The starting design is a helical minibinder of 70 residues: QMSPKLRKLIKKLKRIAKEAKDPKIKKKLEEKIKAYEKGEVDVGGVIYSVAKFLLQNGMDEDAEEVKDIQ

Its target is a glycoside hydrolase family 13 N-terminal domain-containing protein from Desulfosarcina: MKPMVWMAVAGCLLIAGCAAHDYRREGRAVTLILRKPDAHEVVLLTSLDRFSPRPAKNISGAWEVTLPATQPFRYFYRIDGVPFVPDCPLKEKDDFGSENCVFDPQL

Predicted starting complex, target first:
């Protein structure tokens, strides 16, 4: 009884701490989603345009950017000017030892 | 056997490292400069890695200069 309560609480904490990162794919486009309701500015940086800053749109505490889904790209965010790499499912480590997320349209 | 583009990158990195105020950033850049001077490198790929590192450390103007190397 008590071990299951702890597992349920831990599960709720994982769900409540829920994936800050998500995406939805609609044909040849992908919308990256970052749930940070306390942020005042979220900027996406991707390899698609050599890491030029792309402001995200705030939609009810979720920050969204729509990108072409036709090729793989690497990305990370800035949240209020601070670099942030979310818990995305596919990551790579660069030669400086820093992580970035990877989007692969074949997956 | 350093390409002209790689020479330009290394020159910019040396200036950036000299002016860097954070000693951890300075040391990392100096280590990479030495590695790039010693080995054969794909300068196009290295430019992306360097620009990303600079952006992740709030050095946006330096990152733009690196991205614009011709």
């Amino acid at each position: 009884m008590k071990p299951m309560v702890w597992m349920a609480v831990a599960g709720c904490l994982l769900i409540a701490g829920c994936a800050a990162h998500d995406y939805r794919r609609e044909g040849r486009a992908v919308t990256l989603i970052l749930r940070k309701p306390d942020a005042h500015e979220v900027v996406l940086l991707t390899s698609l345009d050599r890491f030029s800053p792309r402001p995200a749109k705030n939609i009810s505490g979720a920050w969204e950017v729509t990108l072409p889904a036709t090729q793989p790209f690497r990305y990370f965010y800035r949240i209020d000017g601070v670099p942030f790499v979310p818990d995305c499912p596919l990551k790579e480590k660069d030669d400086f030892g820093s992580e970035n997320c990877v989007f692969d349209p074949q997956l | 056997q350093m390409s002209p583009k790689l020479r330009k990158l290394i020159k910019k990195l040396k200036r950036i490292a000299k002016e860097a105020k954070d000693p951890k950033i300075k040391k990392k850049l100096e280590e990479k400069i030495k590695a790039y001077e010693k080995g054969e490198v794909d300068v196009g790929g290295v430019i992306y890695s360097v620009a990303k590192f600079l952006l992740q450390n709030g050095m946006d103007e330096d990152a733009e200069e690196v991205k614009d190397i011709q």

All structures and binding effects described here are computed, not measured.

Binder helix 3 lies across target L45, F51, F76 and F96. Helix 2 meets the target loop holding D95 and F96, while helix 4 reaches target R50 and R78. Each round makes replacements in the best design so far, the incumbent, and is compared with it.

## Round 1: L55K

Binder L55 rests against target L45 and F51, and its backbone hydrogen-bonds to R78. What does lysine do here?

Result: The modelled interaction gets much weaker, and no reliable pose emerges. A charged amine probably suits this hydrophobic patch poorly.

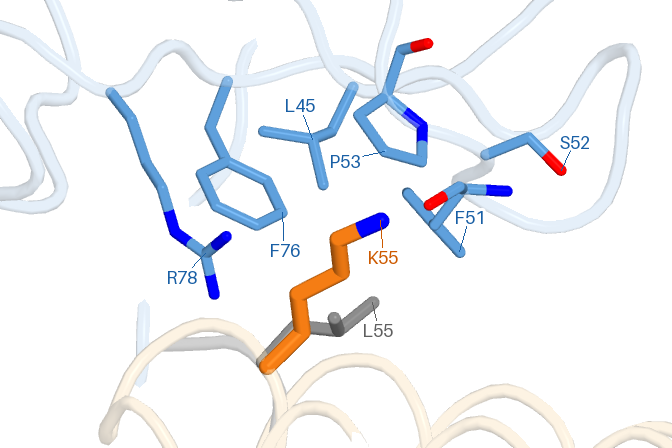
L55K laid onto the earlier pose, with the old side chain gray, the new one orange, and target residues including L45, F51 and R78 blue. Dashes in these pictures mark polar contacts in a single prediction; the text follows the consensus of the predictions, so the two can differ.

## Round 2: K28W+S49L+K52I

Binder K28 touches target F96, and binder S49 grazes target D95 and F96. Binder K52 contacts target F51, salt-bridges to D94 and hydrogen-bonds to N100. How do three hydrophobic replacements fare?

Result: The calculation strongly disfavors them and cannot place the binder with confidence. Losing the polar bonds of K52 is one plausible cause, though not isolated.

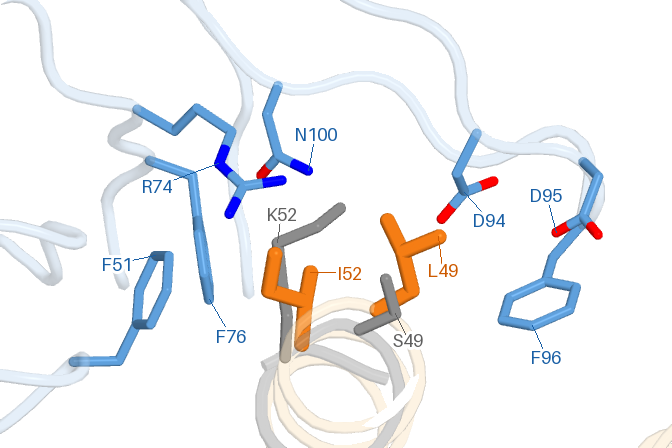
K52I+S49L near target F51, D94, F96 and N100.

## Round 3: Y36R+Y48H

Binder Y36 brushes target D95 and F96, while binder Y48 leans on target R50. What happens when both tyrosines are replaced?

Result: This is a far poorer predicted binder. Without a dependable pose, contacts cannot show which replacement is responsible.

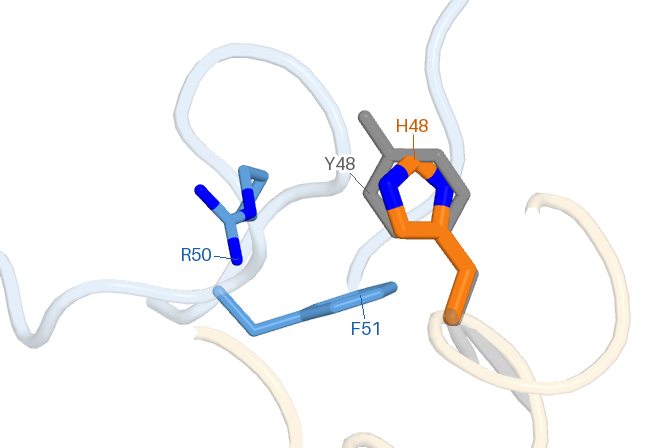
Y48H beside target R50 and F51.

## Round 4: S49K+K52M+K67D

Binder S49 skims target D95 and F96, binder K52 bonds to target D94 and N100, and binder K67 hydrogen-bonds to target R50. What does rearranging the charges do?

Result: The variant is inferior by the score. K49 makes only faint contact, M52 lies against target F51, R74, F76 and N100, and D67 scarcely reaches target R50. The new packing apparently fails to repay the lost polar bonds.

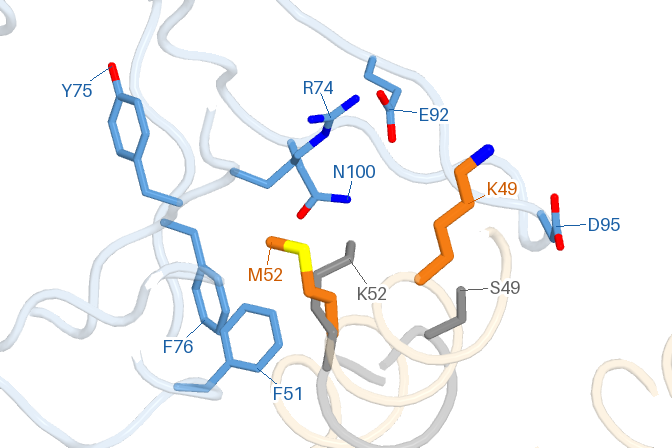
K52M+S49K among target F51, R74, F76, E92 and N100.

## Round 5: G44D

Binder G44 has no regular contact with the target. Does an aspartate matter here?

Result: Predicted binding is essentially unchanged, and the incumbent stays. D44 only brushes target R50, probably too loosely for the opposite charges to help.

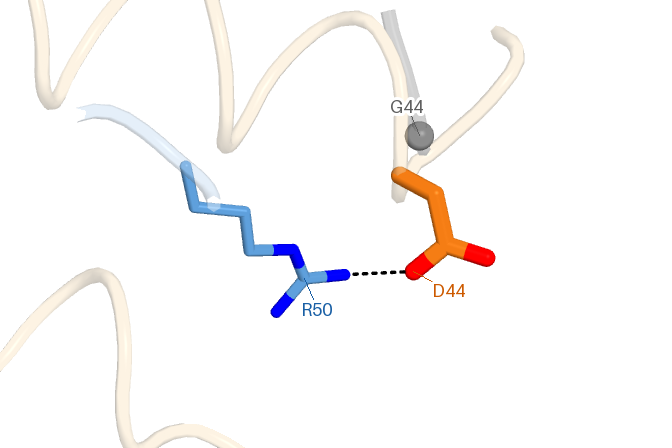
G44D near target R50.

## Round 6: Y36L+S49T+Q56E

Binder Y36 and S49 graze target D95 and F96. Binder Q56 touches target F76 and hydrogen-bonds to the E99 backbone. How does this trio of replacements compare?

Result: The modelled interaction gets weaker. L36 loses contact, while T49 settles against target D94, D95 and F96. E56 keeps target F76 and bonds to S98, but sits near the negatively charged D94, which may repel it.

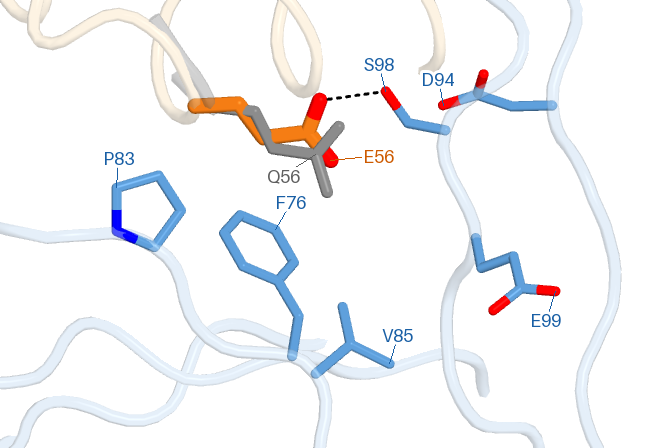
Q56E with target F76, D94, S98 and E99.

## Round 7: A51M

Binder A51 makes no lasting target contact. What comes of a longer side chain?

Result: Methionine is disfavored by the calculation. It reaches target R50, but binder K67 loses a hydrogen bond to that residue's backbone and binder L55 leaves target L45. The added bulk may disturb its neighbors, despite some new contacts elsewhere.

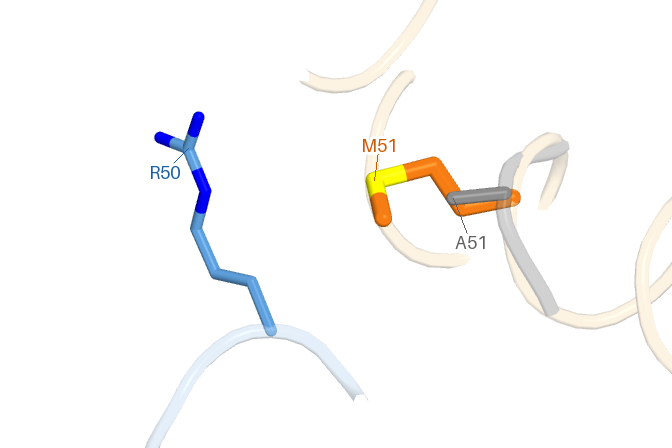
A51M beside target R50.

## Round 8: Y36F+V50E

Binder Y36 lightly touches target D95 and F96, and binder V50 sits against target F96. What if one loses its hydroxyl and the other becomes acidic?

Result: The two designs are about level by the score, so the incumbent remains. E50 still contacts target F96, perhaps enough to make nearby D95 tolerable. Binder K32 loses its bond to the target D95 backbone without evident net cost.

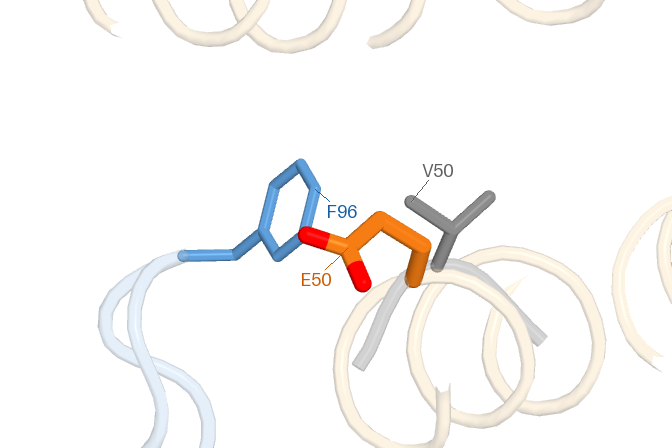
V50E next to target F96.

## Round 9: K67A

Binder K67 lies along target R50 and hydrogen-bonds with it. What follows from trimming it to alanine?

Result: The design becomes a poorer predicted binder. A67 hardly reaches target R50, and binder Y48 moves from there to target F51 and R74. The long lysine appears to secure this edge of the interface.

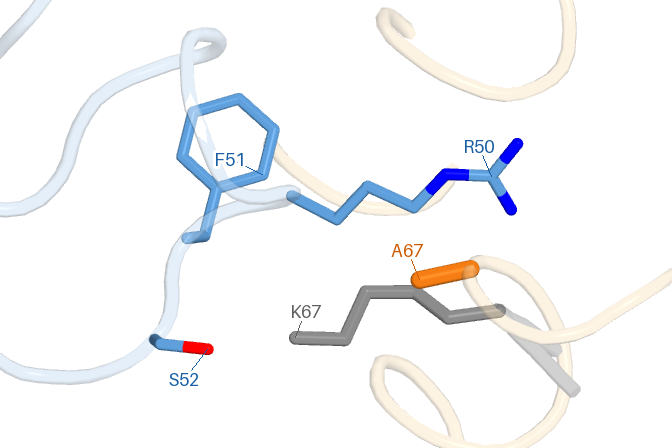
K67A with target R50, F51 and S52.

## Round 10: K32L+K67V

Binder K32 touches target F96 and bonds to the D95 backbone, while binder K67 holds target R50. How do hydrophobic side chains serve in their places?

Result: The pair is far inferior by the score, with no trustworthy pose. Removing hydrogen-bond donors at two separate target loops may be the reason.

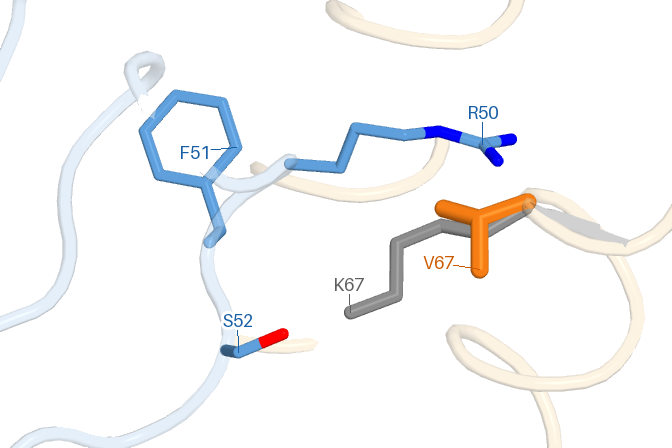
K67V laid onto the earlier pose, near target R50, F51 and S52.

## Round 11: D60Q

Binder D60 forms a salt bridge with target R78. What is the effect of a neutral amide?

Result: The modelled interaction weakens sharply, and the binder's placement becomes uncertain. Glutamine cannot pair charges with arginine, suggesting that this bridge anchors the pose.

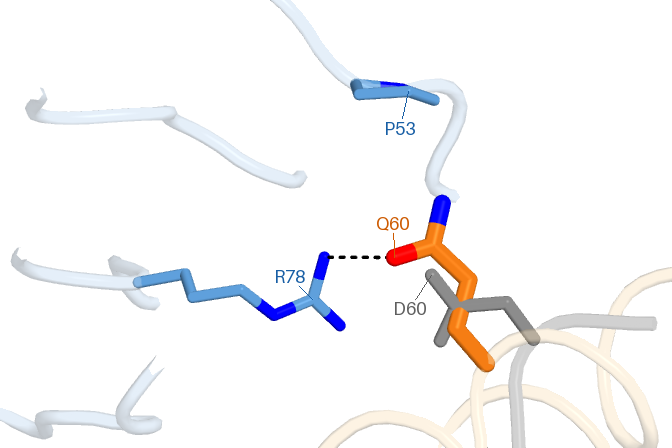
D60Q near target P53 and R78.

## Round 12: K28E+K52E

Binder K28 rests on target F96, and binder K52 pairs with target D94. What does reversing both charges do?

Result: The calculation disfavors the reversal. E28 just skims target F96. E52 keeps a hydrogen bond to target N100 and finds a salt bridge with R74, but repulsion from D94 may outweigh that gain.

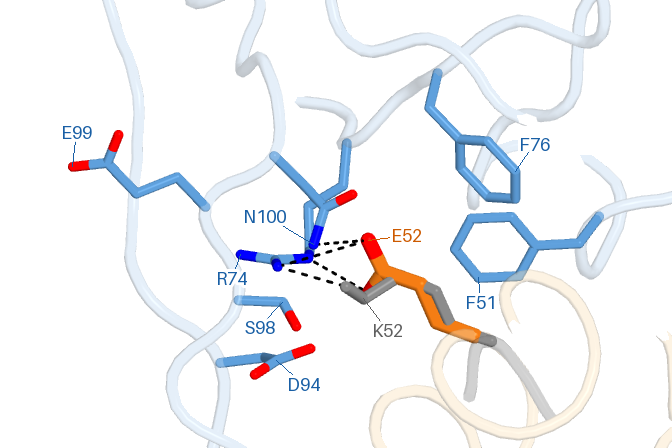
K52E among target F51, R74, D94 and N100.

## Round 13: A51Y+D60Y+K67L

Binder A51 has no steady partner, whereas D60 and K67 engage target R78 and R50, respectively. What do two tyrosines and a leucine bring?

Result: Predicted binding is weaker, and the pose shifts. Y51 meets target P83 and bonds to the G81 backbone, but Y60 and L67 lose touch with the target. The new foothold probably cannot replace both old ones.

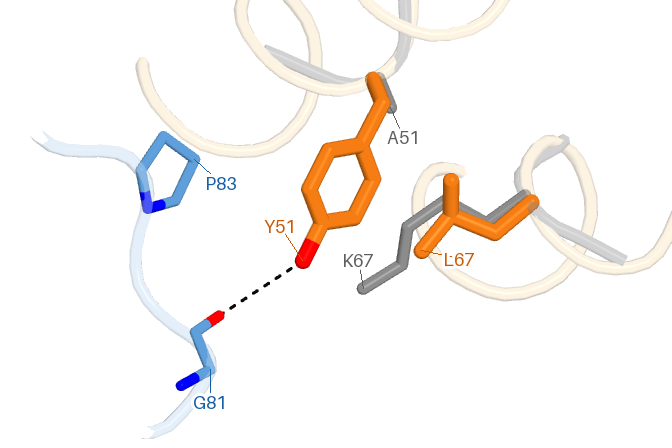
K67L+A51Y with target G81 and P83, the old binder laid onto the new pose.

## Round 14: V50Y

Binder V50 touches target F96. How does an aromatic ring compare?

Result: Tyrosine makes a poorer predicted binder. It retains target F96, and binder Y36 gains a bond to target D95, but binder K28 loses target F96 and binder Q56 loses its bond to target E99. Crowding is possible, though the contacts give no clear explanation.

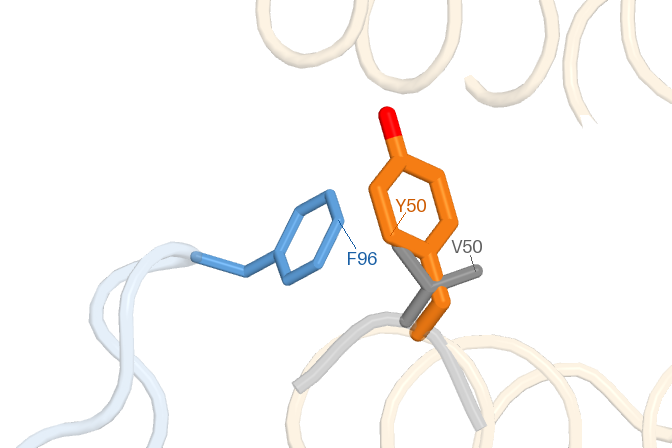
V50Y beside target F96.

## Round 15: I33V+S49A+Q56F

Binder I33 has no regular target contact, and S49 grazes target D95 and F96. Binder Q56 meets target F76 and the E99 backbone. What do two smaller side chains and a ring do?

Result: The modelled interaction gets stronger, and this variant becomes the incumbent. F56 spreads across target F76, P83 and S98, while V33 and A49 add no contacts. Binder Y48 trades target R50 for S47 and F51. Broader nonpolar packing by F56 is a likely contributor, though it is not tested alone.

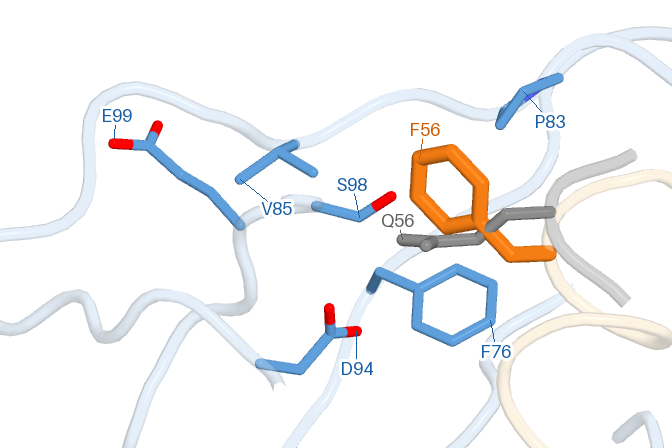
Q56F with target F76, P83 and S98.

## Round 16: L55K

In the new incumbent, binder L55 still lies against target L45 and F51. How does lysine fare in this setting?

Result: It is again strongly disfavored by the calculation, leaving no credible pose. The repeat supports the idea that this patch resists a buried charge.

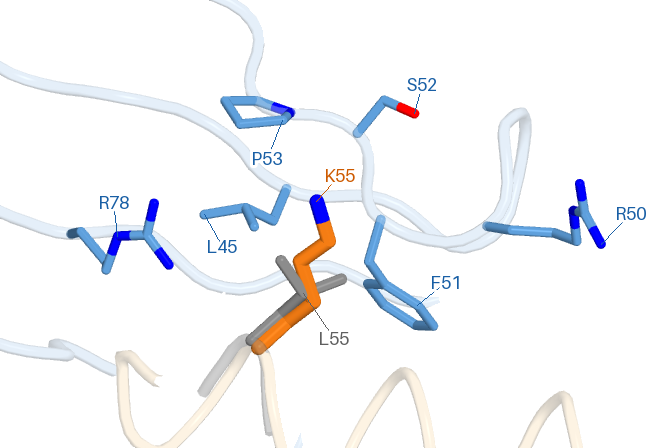
L55K among target L45, F51, P53 and R78.

## Round 17: A49H+F56L

Binder A49 brushes target D95 and F96, and binder F56 covers target F76, P83 and S98. What changes with histidine and leucine?

Result: The variant is a much poorer predicted binder. L56 keeps only target F76, and H49 makes glancing contact with target D94, D95 and F96. Reduced coverage at 56, extra bulk at 49, or both could be responsible.

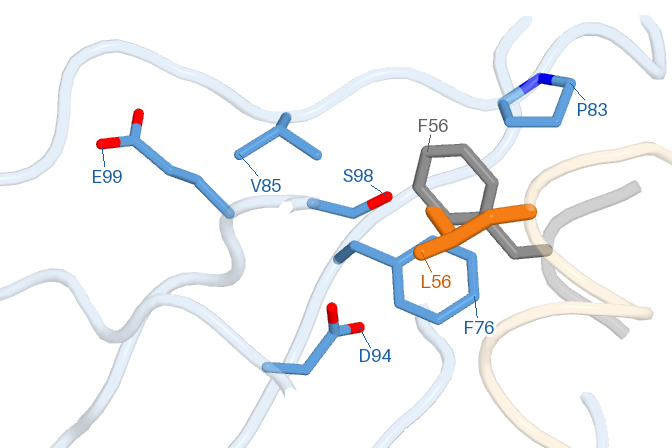
F56L near target F76, P83 and S98.

## Round 18: G44D+V46A

Neither binder G44 nor V46 consistently touches the target. Does replacing them together matter?

Result: The pair is superior by the score, and both replacements enter the incumbent. Neither new residue makes steady target contact, so the contacts do not explain the gain. G44D alone is neutral in round 5, but in a different background, so V46A cannot take sole credit.

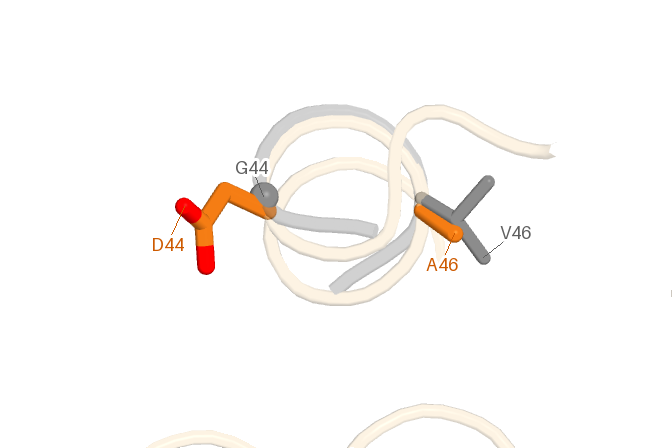
G44D+V46A, with no target residue close enough to draw.

## Round 19: L55H

Binder L55 now contacts target L45, F51 and P53, with its backbone bonded to R78. What does histidine do here?

Result: The calculation favors it, and it joins the incumbent. H55 keeps the same partners, so contacts alone do not explain the gain. Its flat, largely uncharged ring may fit the patch without the burial penalty of lysine.

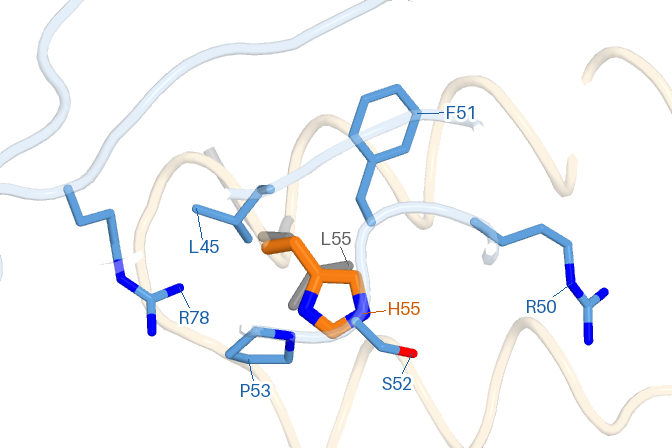
L55H among target L45, F51, P53 and R78.

## The final design

The best design carries I33V+G44D+V46A+S49A+L55H+Q56F: QMSPKLRKLIKKLKRIAKEAKDPKIKKKLEEKVKAYEKGEVDVDGAIYAVAKFLHFNGMDEDAEEVKDIQ

It is a far better predicted binder than the start, and its interface is modelled with confidence.

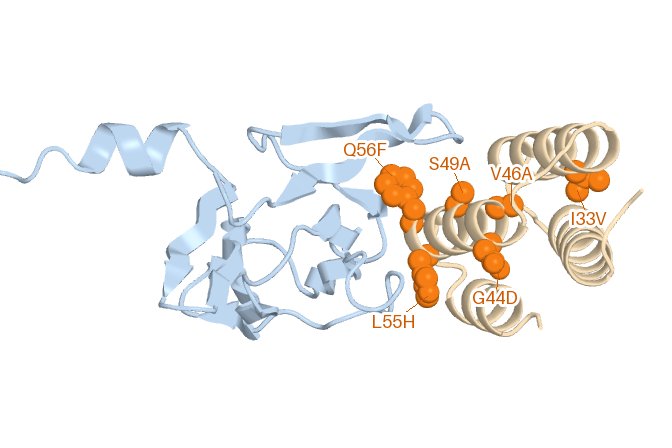
The whole final complex, with the target pale blue, the binder pale orange and the side chains that differ from the start as orange spheres.

## What this target wants

The predictions favor a ring-rich center on binder helix 3. Histidine does best of the residues tried at 55, facing target L45, F51 and P53. The best designs put phenylalanine at 56, over target F76 and P83, together with a small alanine at 49. Binder V50 and F53 cover target F96, although F53 is never varied.

Around that center, the calculation prefers charged anchors: binder D60 for target R78, and binder K67 for the target R50 loop. Binder K52, paired with target D94 and N100, also appears worth keeping, though that evidence comes only from combined replacements.

The predictions argue against lysine at binder position 55, losing the acid at 60, shortening 67, and placing tyrosine at 50 or methionine at 51. Less certainly, they disfavor acids at 52 or 56, close to target D94.